# Mutating a minibinder against a Thermus YceI-like protein

The target is a lipid/polyisoprenoid-binding YceI-like domain-containing protein from Thermus.

Target sequence: MLRGIALLFLLGWAAAATYQVSGETLYEARAPLGAFRGVNPTLEGQVVFELTKGFLQGRVCLDLSAWDSKEPLRDRHTREMFQVDRYPRACLDLEGFDPSRGLVLGTLSLHGVERKVSVPVRYTLEEGGRLLRFEGELEVLLSDYGLKAPSFMGMRVQDRVVVRVKGQGVAR

Starting binder sequence: GLEPLSEAAIDEALDEMAALTAEQLRDPFLEAVQAYAPTEGSKAIARELLRLLLEERRRNGGRFDRAANRRIITDFMRRHA

Here is the predicted structure of the unmutated complex.
Amino acid sequence: MLRGIALLFLLGWAAAATYQVSGETLYEARAPLGAFRGVNPTLEGQVVFELTKGFLQGRVCLDLSAWDSKEPLRDRHTREMFQVDRYPRACLDLEGFDPSRGLVLGTLSLHGVERKVSVPVRYTLEEGGRLLRFEGELEVLLSDYGLKAPSFMGMRVQDRVVVRVKGQGVAR
Amino acid sequence: GLEPLSEAAIDEALDEMAALTAEQLRDPFLEAVQAYAPTEGSKAIARELLRLLLEERRRNGGRFDRAANRRIITDFMRRHA
Repeated sequence: MLRGIALLFLLGWAAAATYQVSGETLYEARAPLGAFRGVNPTLEGQVVFELTKGFLQGRVCLDLSAWDSKEPLRDRHTREMFQVDRYPRACLDLEGFDPSRGLVLGTLSLHGVERKVSVPVRYTLEEGGRLLRFEGELEVLLSDYGLKAPSFMGMRVQDRVVVRVKGQGVAR
Repeated sequence: GLEPLSEAAIDEALDEMAALTAEQLRDPFLEAVQAYAPTEGSKAIARELLRLLLEERRRNGGRFDRAANRRIITDFMRRHA
């Protein structure tokens, strides 16, 4: 019994791997006076990934208070917009992977709102599958999540924000 | 170059300015410049617009003149297009 259980764990690890994920996220937003960017190094989570069946499950989260756009006043506005005291994290629940399109399928939770998303992701597996590297891109409409883009005197931050993710995972 | 504002955005700006004194306009305008003008060049452009708007208000006895302010905004945007 005990040997059979250990063997099943080894076979399960070889067929699908569990990765501890970390990374950073970049947003790019635009206002009439130009574009600006913020970086957030707090992406973390756990992912179970198996290539051949498009099996992908897990959850990755981001601490919304950690955005750094190199302008503290803008970062304060960002925290206020997200209401980070109430909704401190954005999380993506991973529900599948479409290998023919390179799409991660999941549910994004942001500002107390959940929405299904399809995220273009490129990845590599290195060191025999021990190391996962990935890059993804997601468009977010702030209004989809009940967020109001900052505006002053007709100068509006665009509702559409581009979010880029870059990270790695280490198999267990 | 500066992205031109739509006619509706200019009308919105004029409506907001009409509801404010010069003193009430200055600090929110400078805050928006600090937060949303991404370069020193774009900050300088935006501060010059504020200077022109405040100067017109001062020369008009503190009163808001919608047509004058529209001309300032549209002429400014044309210069920086």

All structures and binding effects described here are computer predictions, not laboratory measurements.

## 1. A32Q+Q34E

How does the starting binder respond to two polar mutations in helix 2?

A32Q+Q34E underperforms in silico, so the baseline stands. Binder Gln32 touches target Phe152 just as alanine did. Binder Gln34 hydrogen-bonded to target Glu71 and lay against Leu73, whereas Glu34 only grazes Glu71. Repulsion between the two carboxylates is a plausible cause, though neither mutation is tested alone.

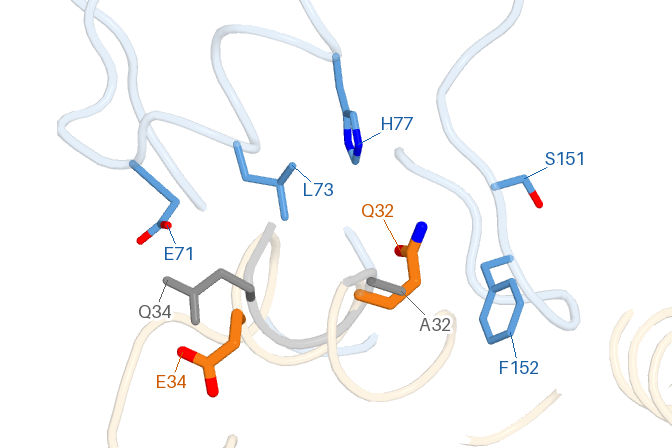
A32Q+Q34E near target Glu71, Leu73 and Phe152, with old side chains in gray, new ones in orange and target residues in blue. Dashes in these pictures mark polar contacts in a single prediction; the text goes by what most predictions agree on, which may be fewer bonds.

## 2. E31G+P38V

What follows from glycine in helix 2 and valine in the loop after it?

E31G+P38V is a far poorer predicted binder and is dropped. In the baseline, binder Glu31 touches target Leu73, forms a salt bridge with Arg76 and hydrogen-bonds to His77, while binder Pro38 rests on target Leu33, Gly34 and Ala35. The mutant cannot be placed reliably on the target. Losing the glutamate's interactions could be responsible, as could a looser backbone at either position.

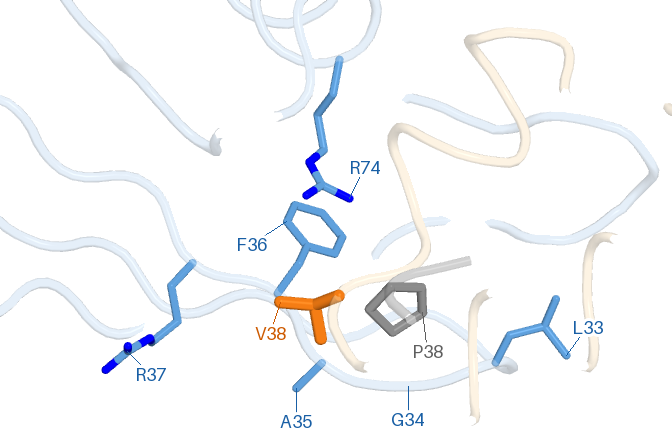
P38V beside target Leu33 to Arg37 and Arg74.

## 3. A32F

What does an aromatic ring do at binder position 32?

A32F outperforms the baseline by a wide margin in silico and replaces it. From helix 2, alanine reached only target Phe152, but phenylalanine also meets Pro150, Ser151 and Met155. Binder Leu25 gains contact with target Phe152 as well. The ring probably fills space along this largely hydrophobic target loop that a methyl group left empty.

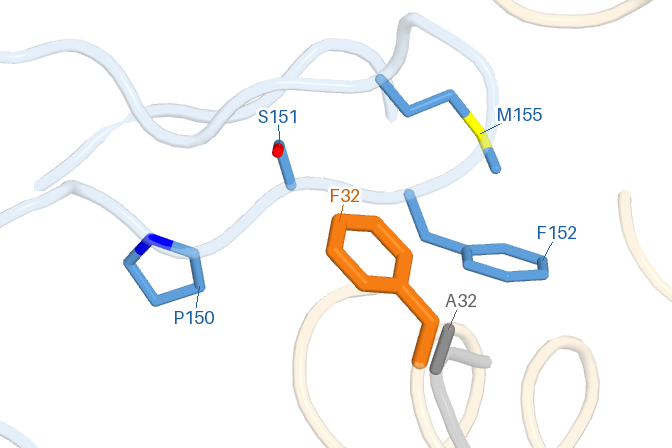
A32F with target Pro150, Ser151, Phe152 and Met155.

## 4. E3S+M77W

How do mutations near opposite ends of the binder fare together?

E3S+M77W is a better predicted binder and becomes the baseline. In the binder's N-terminal loop, Ser3 keeps the contact and backbone-to-backbone hydrogen bond that Glu3 made with target Pro32. In helix 4, Met77 had no lasting partner on the target, while the larger Trp77 reaches target Met155. That added hydrophobic contact may explain the gain, even as binder Phe32 loses target Pro150, but the serine could also contribute.

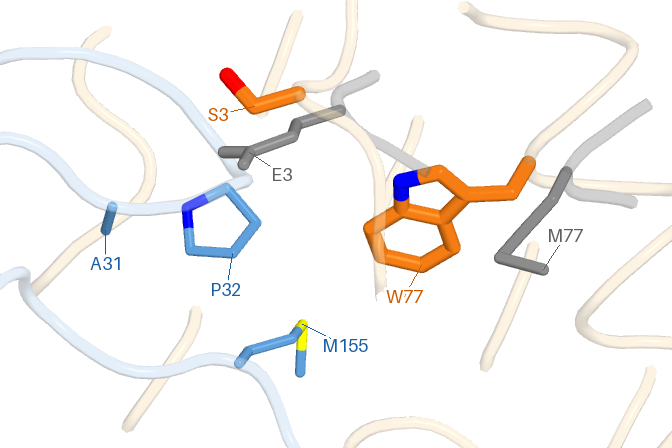
E3S+M77W with target Ala31, Pro32 and Met155.

## 5. F29A

What happens when binder Phe29, in helix 2, becomes alanine?

F29A underperforms heavily in silico and is discarded. The phenylalanine lay against target Phe152 and Met153, and alanine retains only Phe152. Binder Trp77 also loses target Met155. New contacts elsewhere, including binder Leu25 with target Met153, apparently cannot make up for the missing ring.

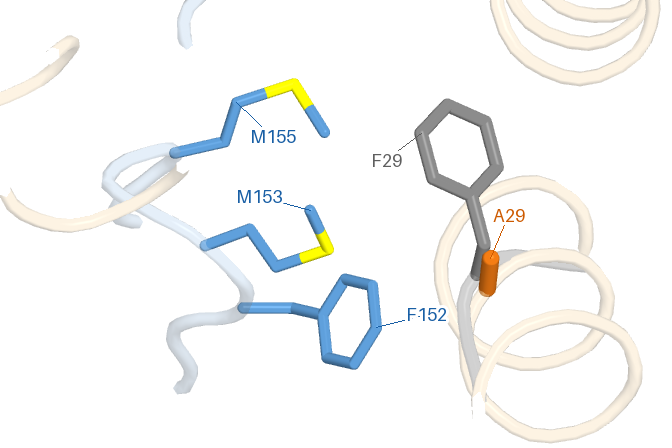
F29A next to target Phe152, Met153 and Met155.

## 6. F29Q

And how does glutamine do at the same position?

F29Q is also a much poorer predicted binder, so Phe29 stays. Gln29 touches target Phe152 but not Met153, and farther away, binder Leu5 and Ala9 part from target Pro32 and Gly154, respectively. Glutamine is longer than alanine, but its polar amide seems a poor substitute for a ring among these nonpolar side chains.

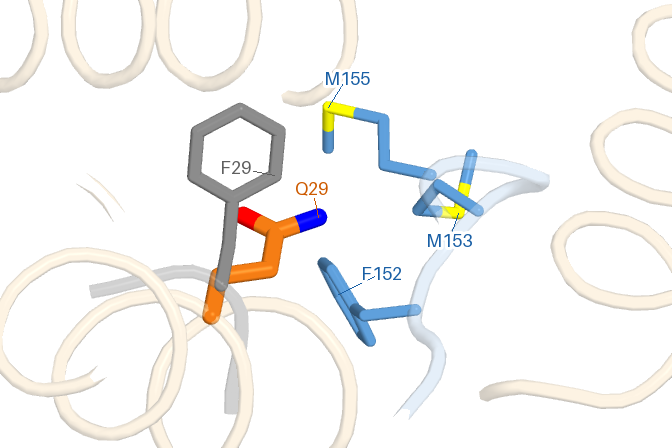
F29Q next to target Phe152, Met153 and Met155.

## 7. L2F+L5R

What comes of exchanging both leucines in the binder's N-terminal loop?

The baseline holds, as L2F+L5R underperforms in silico. Binder Leu2 and Leu5 rested on target Leu33 and Pro32, respectively. Phe2 moves to target Gly154 and Arg156, Arg5 finds no consistent partner, and binder Ser3 loses its backbone hydrogen bond to target Pro32. Together, the mutations appear to pull this loop from a patch that suits aliphatic side chains.

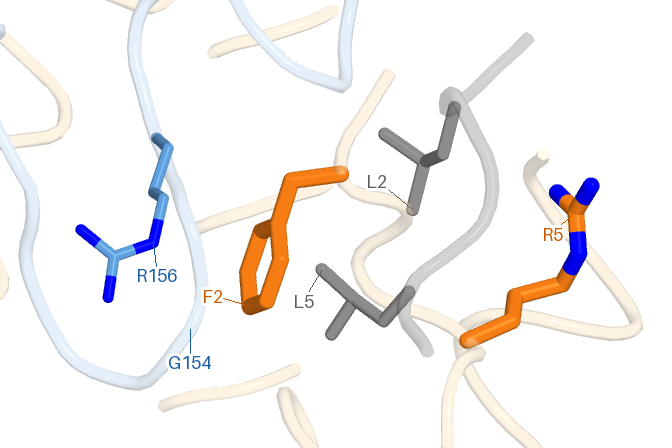
L2F+L5R with target Gly154 and Arg156, the old binder laid onto the new pose.

## 8. L2V+A37P

What is the effect of valine at binder position 2 with proline just after helix 2?

L2V+A37P is a far poorer predicted binder and is set aside. Binder Leu2 and Ala37 both touched target Leu33. The shorter Val2 no longer holds on to the target, and Pro37 only brushes target Pro32 and Arg74. Binder Trp77 picks up target Leu33, which suggests a rearranged interface. Reduced reach, proline's backbone constraint or both may be at fault.

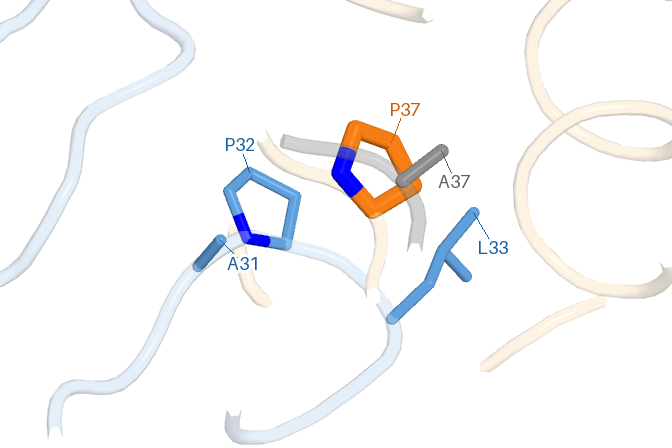
A37P near target Ala31, Pro32 and Leu33.

## 9. A9L+L53E

How does the binder take to leucine in helix 1 and glutamate in helix 3?

In silico, A9L+L53E underperforms severely, leaving the baseline in place. Binder Ala9 sat against target Gly154, whereas Leu9 makes only glancing contact with Gly154 and Arg156. The faint contact of binder Leu53 with target Met153 disappears with Glu53, and binder Phe29 and Trp77 lose target Met153 and Met155, respectively. Leucine may be too bulky for its spot, or the new charge may disturb nearby hydrophobic packing.

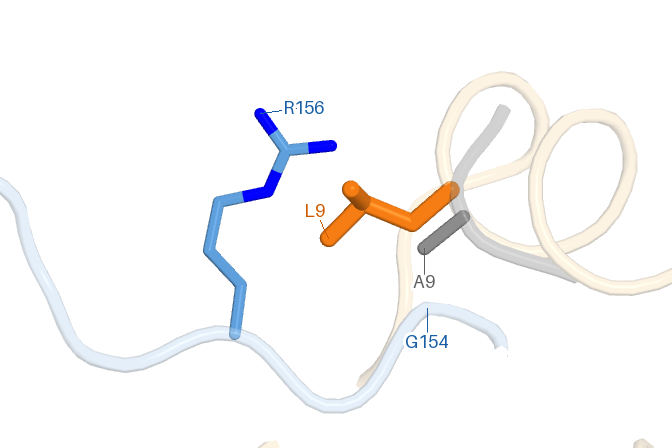
A9L beside target Gly154 and Arg156.

## 10. E16Q+M17Y

What do an amide and an aromatic ring at neighboring positions in helix 1 do?

E16Q+M17Y outperforms the baseline in silico and is carried forward. Binder Gln16 preserves the glutamate's hydrogen bond to the target Met153 backbone and also lies against Phe152 and Met153. Binder Tyr17 touches target Met153, as methionine did. Nearby, binder Leu25 gains target Met153, binder Phe32 regains target Pro150, and binder Phe29 shifts from target Met153 to Met155.

A neutral amide may suit this nonpolar loop, since unlike a carboxylate it can donate a hydrogen bond to a backbone carbonyl. The tyrosine's share of the gain cannot be separated out.

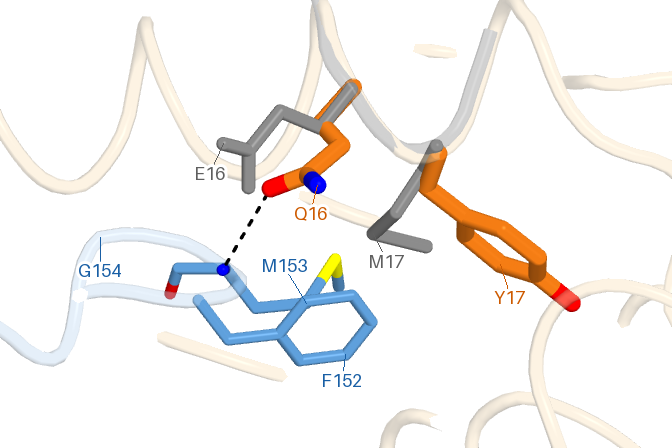
E16Q+M17Y with target Phe152, Met153 and Gly154.

## 11. F32Y+P38I

What results from adding a hydroxyl to binder Phe32 and putting isoleucine at loop position 38?

F32Y+P38I is a poorer predicted binder and is not kept. Tyr32 retains target Phe152 and Met155, adds Leu33 and hydrogen-bonds to the Met155 backbone, but gives up Pro150 and Ser151. Binder Ile38 keeps proline's contacts with target Gly34 and Ala35 and adds Phe36. The ring's shift or the loss of proline's rigidity may outweigh these additions, but the contacts do not settle it.

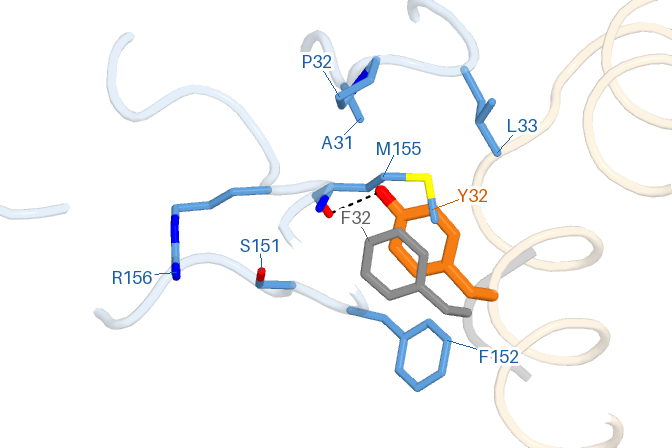
F32Y with target Ala31 to Leu33, Ser151, Phe152, Met155 and Arg156.

## 12. F29L

How does leucine compare with phenylalanine at binder position 29?

F29L underperforms by a large margin in silico, and the baseline is unchanged. Leu29 keeps target Phe152 but loses Met155, and binder Gln16 separates from target Phe152. Alanine, glutamine and leucine all fail to reach a target methionine from here. Hydrophobicity alone therefore seems insufficient, and the ring's size and flat shape probably matter.

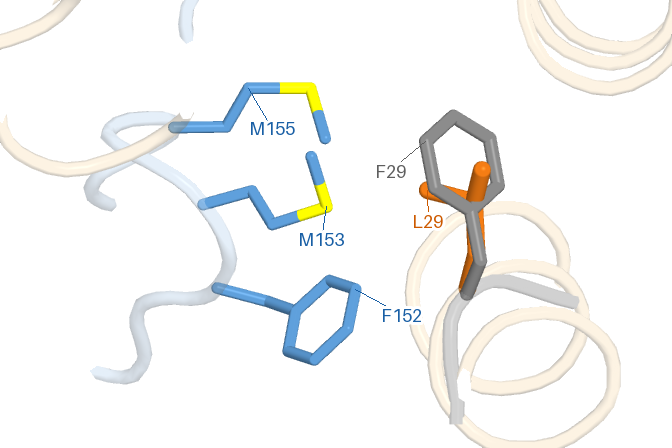
F29L next to target Phe152, Met153 and Met155.

## 13. F32P+A37P

What happens with prolines at binder positions 32 and 37?

F32P+A37P is a much poorer predicted binder and is rejected. Binder Phe32 covered target Pro150, Ser151, Phe152 and Met155, and binder Ala37 touched target Leu33, but the mutant yields no trustworthy binding arrangement. Pro32 removes the ring and probably distorts helix 2, because proline lacks the backbone NH needed for helical hydrogen bonding. Pro37 may add to the problem.

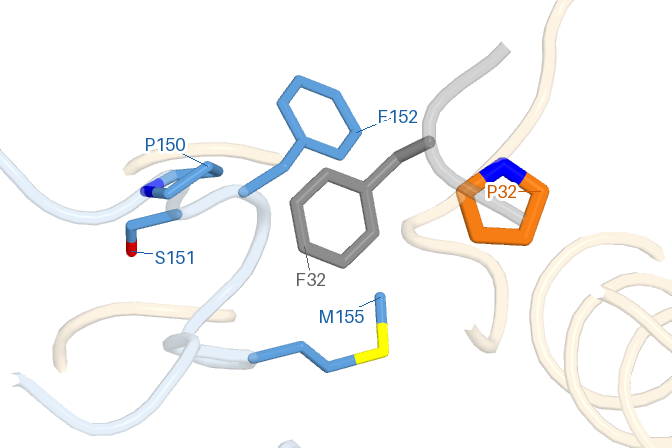
F32P laid onto the earlier design's pose, with target Pro150, Ser151, Phe152 and Met155.

## 14. Y36M

How does methionine perform in place of binder Tyr36, at the end of helix 2?

Y36M underperforms in silico, so the tyrosine stays. Tyr36 nestles among target Phe36, Arg74, His77, Pro150 and Val157 and hydrogen-bonds to His77. Methionine keeps only Phe36 and Pro150, and binder Glu31 and Ala35 lose some packing against the target helix. Binder Lys43 gains a salt bridge to target Glu71, and binder Ala37 a backbone hydrogen bond to target Arg74, but these seem not to replace the ring and its hydroxyl.

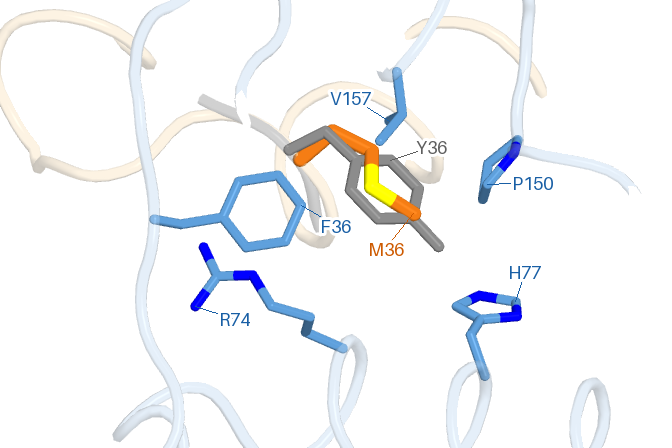
Y36M among target Phe36, Arg74, His77, Pro150 and Val157.

## 15. F32V

What does valine do at binder position 32?

F32V is a far poorer predicted binder, and Phe32 remains. Valine touches target Phe152, Met153 and Met155 but misses Pro150 and Ser151. Helix 1 also loosens its hold, as binder Ala9, Ala13 and Gln16 lose target Gly154, Met153 and Phe152, respectively. Valine is probably too short to fill the ring's space, and its branching is less favorable in a helix.

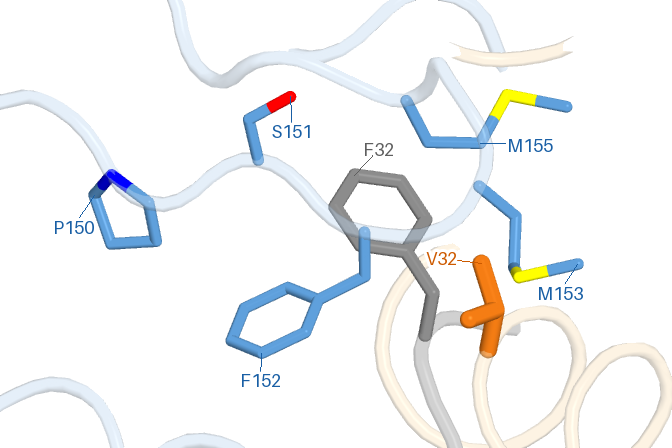
F32V with target Pro150, Ser151, Phe152, Met153 and Met155.

## What this target wants from a binder

The best design carries E3S+E16Q+M17Y+A32F+M77W. It is a far better predicted binder than the starting design, and its interface is modelled with confidence.

Final binder sequence: GLSPLSEAAIDEALDQYAALTAEQLRDPFLEFVQAYAPTEGSKAIARELLRLLLEERRRNGGRFDRAANRRIITDFWRRHA

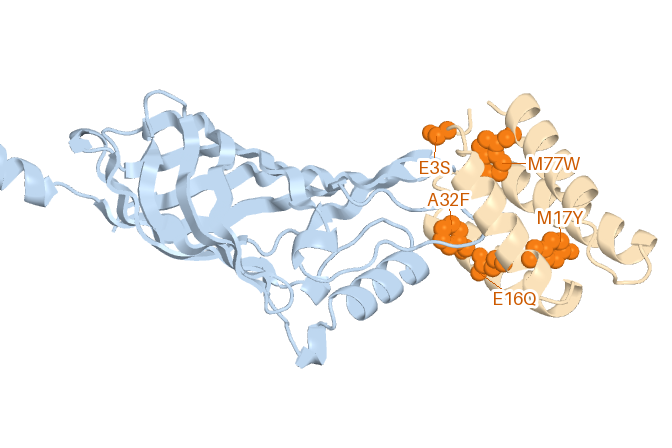
The whole final complex, with the target in pale blue, the binder in pale orange and side chains that differ from the start as orange spheres.

The predictions favor aromatic side chains on binder helix 2, and single mutations support each of them. Phe29 and Phe32 cover the target loop around Phe152 and Met155, while Tyr36 links that loop to target Phe36 and His77, adding a hydrogen bond to the histidine.

The remaining preferences come from paired mutations and are less certain. Around the same target loop, the predictions favor binder Gln16 with Tyr17, a bulky Trp77 (introduced with Ser3) and a small Ala9. Along target Pro32 to Ala35, they favor nonpolar binder residues Leu2, Leu5, Ala37 and Pro38. Polar binder residues Glu31 and Gln34 supply hydrogen bonds to target His77 and Glu71, respectively.

The predictions argue most clearly against non-aromatic residues at binder positions 29, 32 and 36. More tentatively, they warn against glycine or proline within helix 2, proline at binder position 37, charge at binder positions 5 and 53, and a carboxylate facing target Glu71.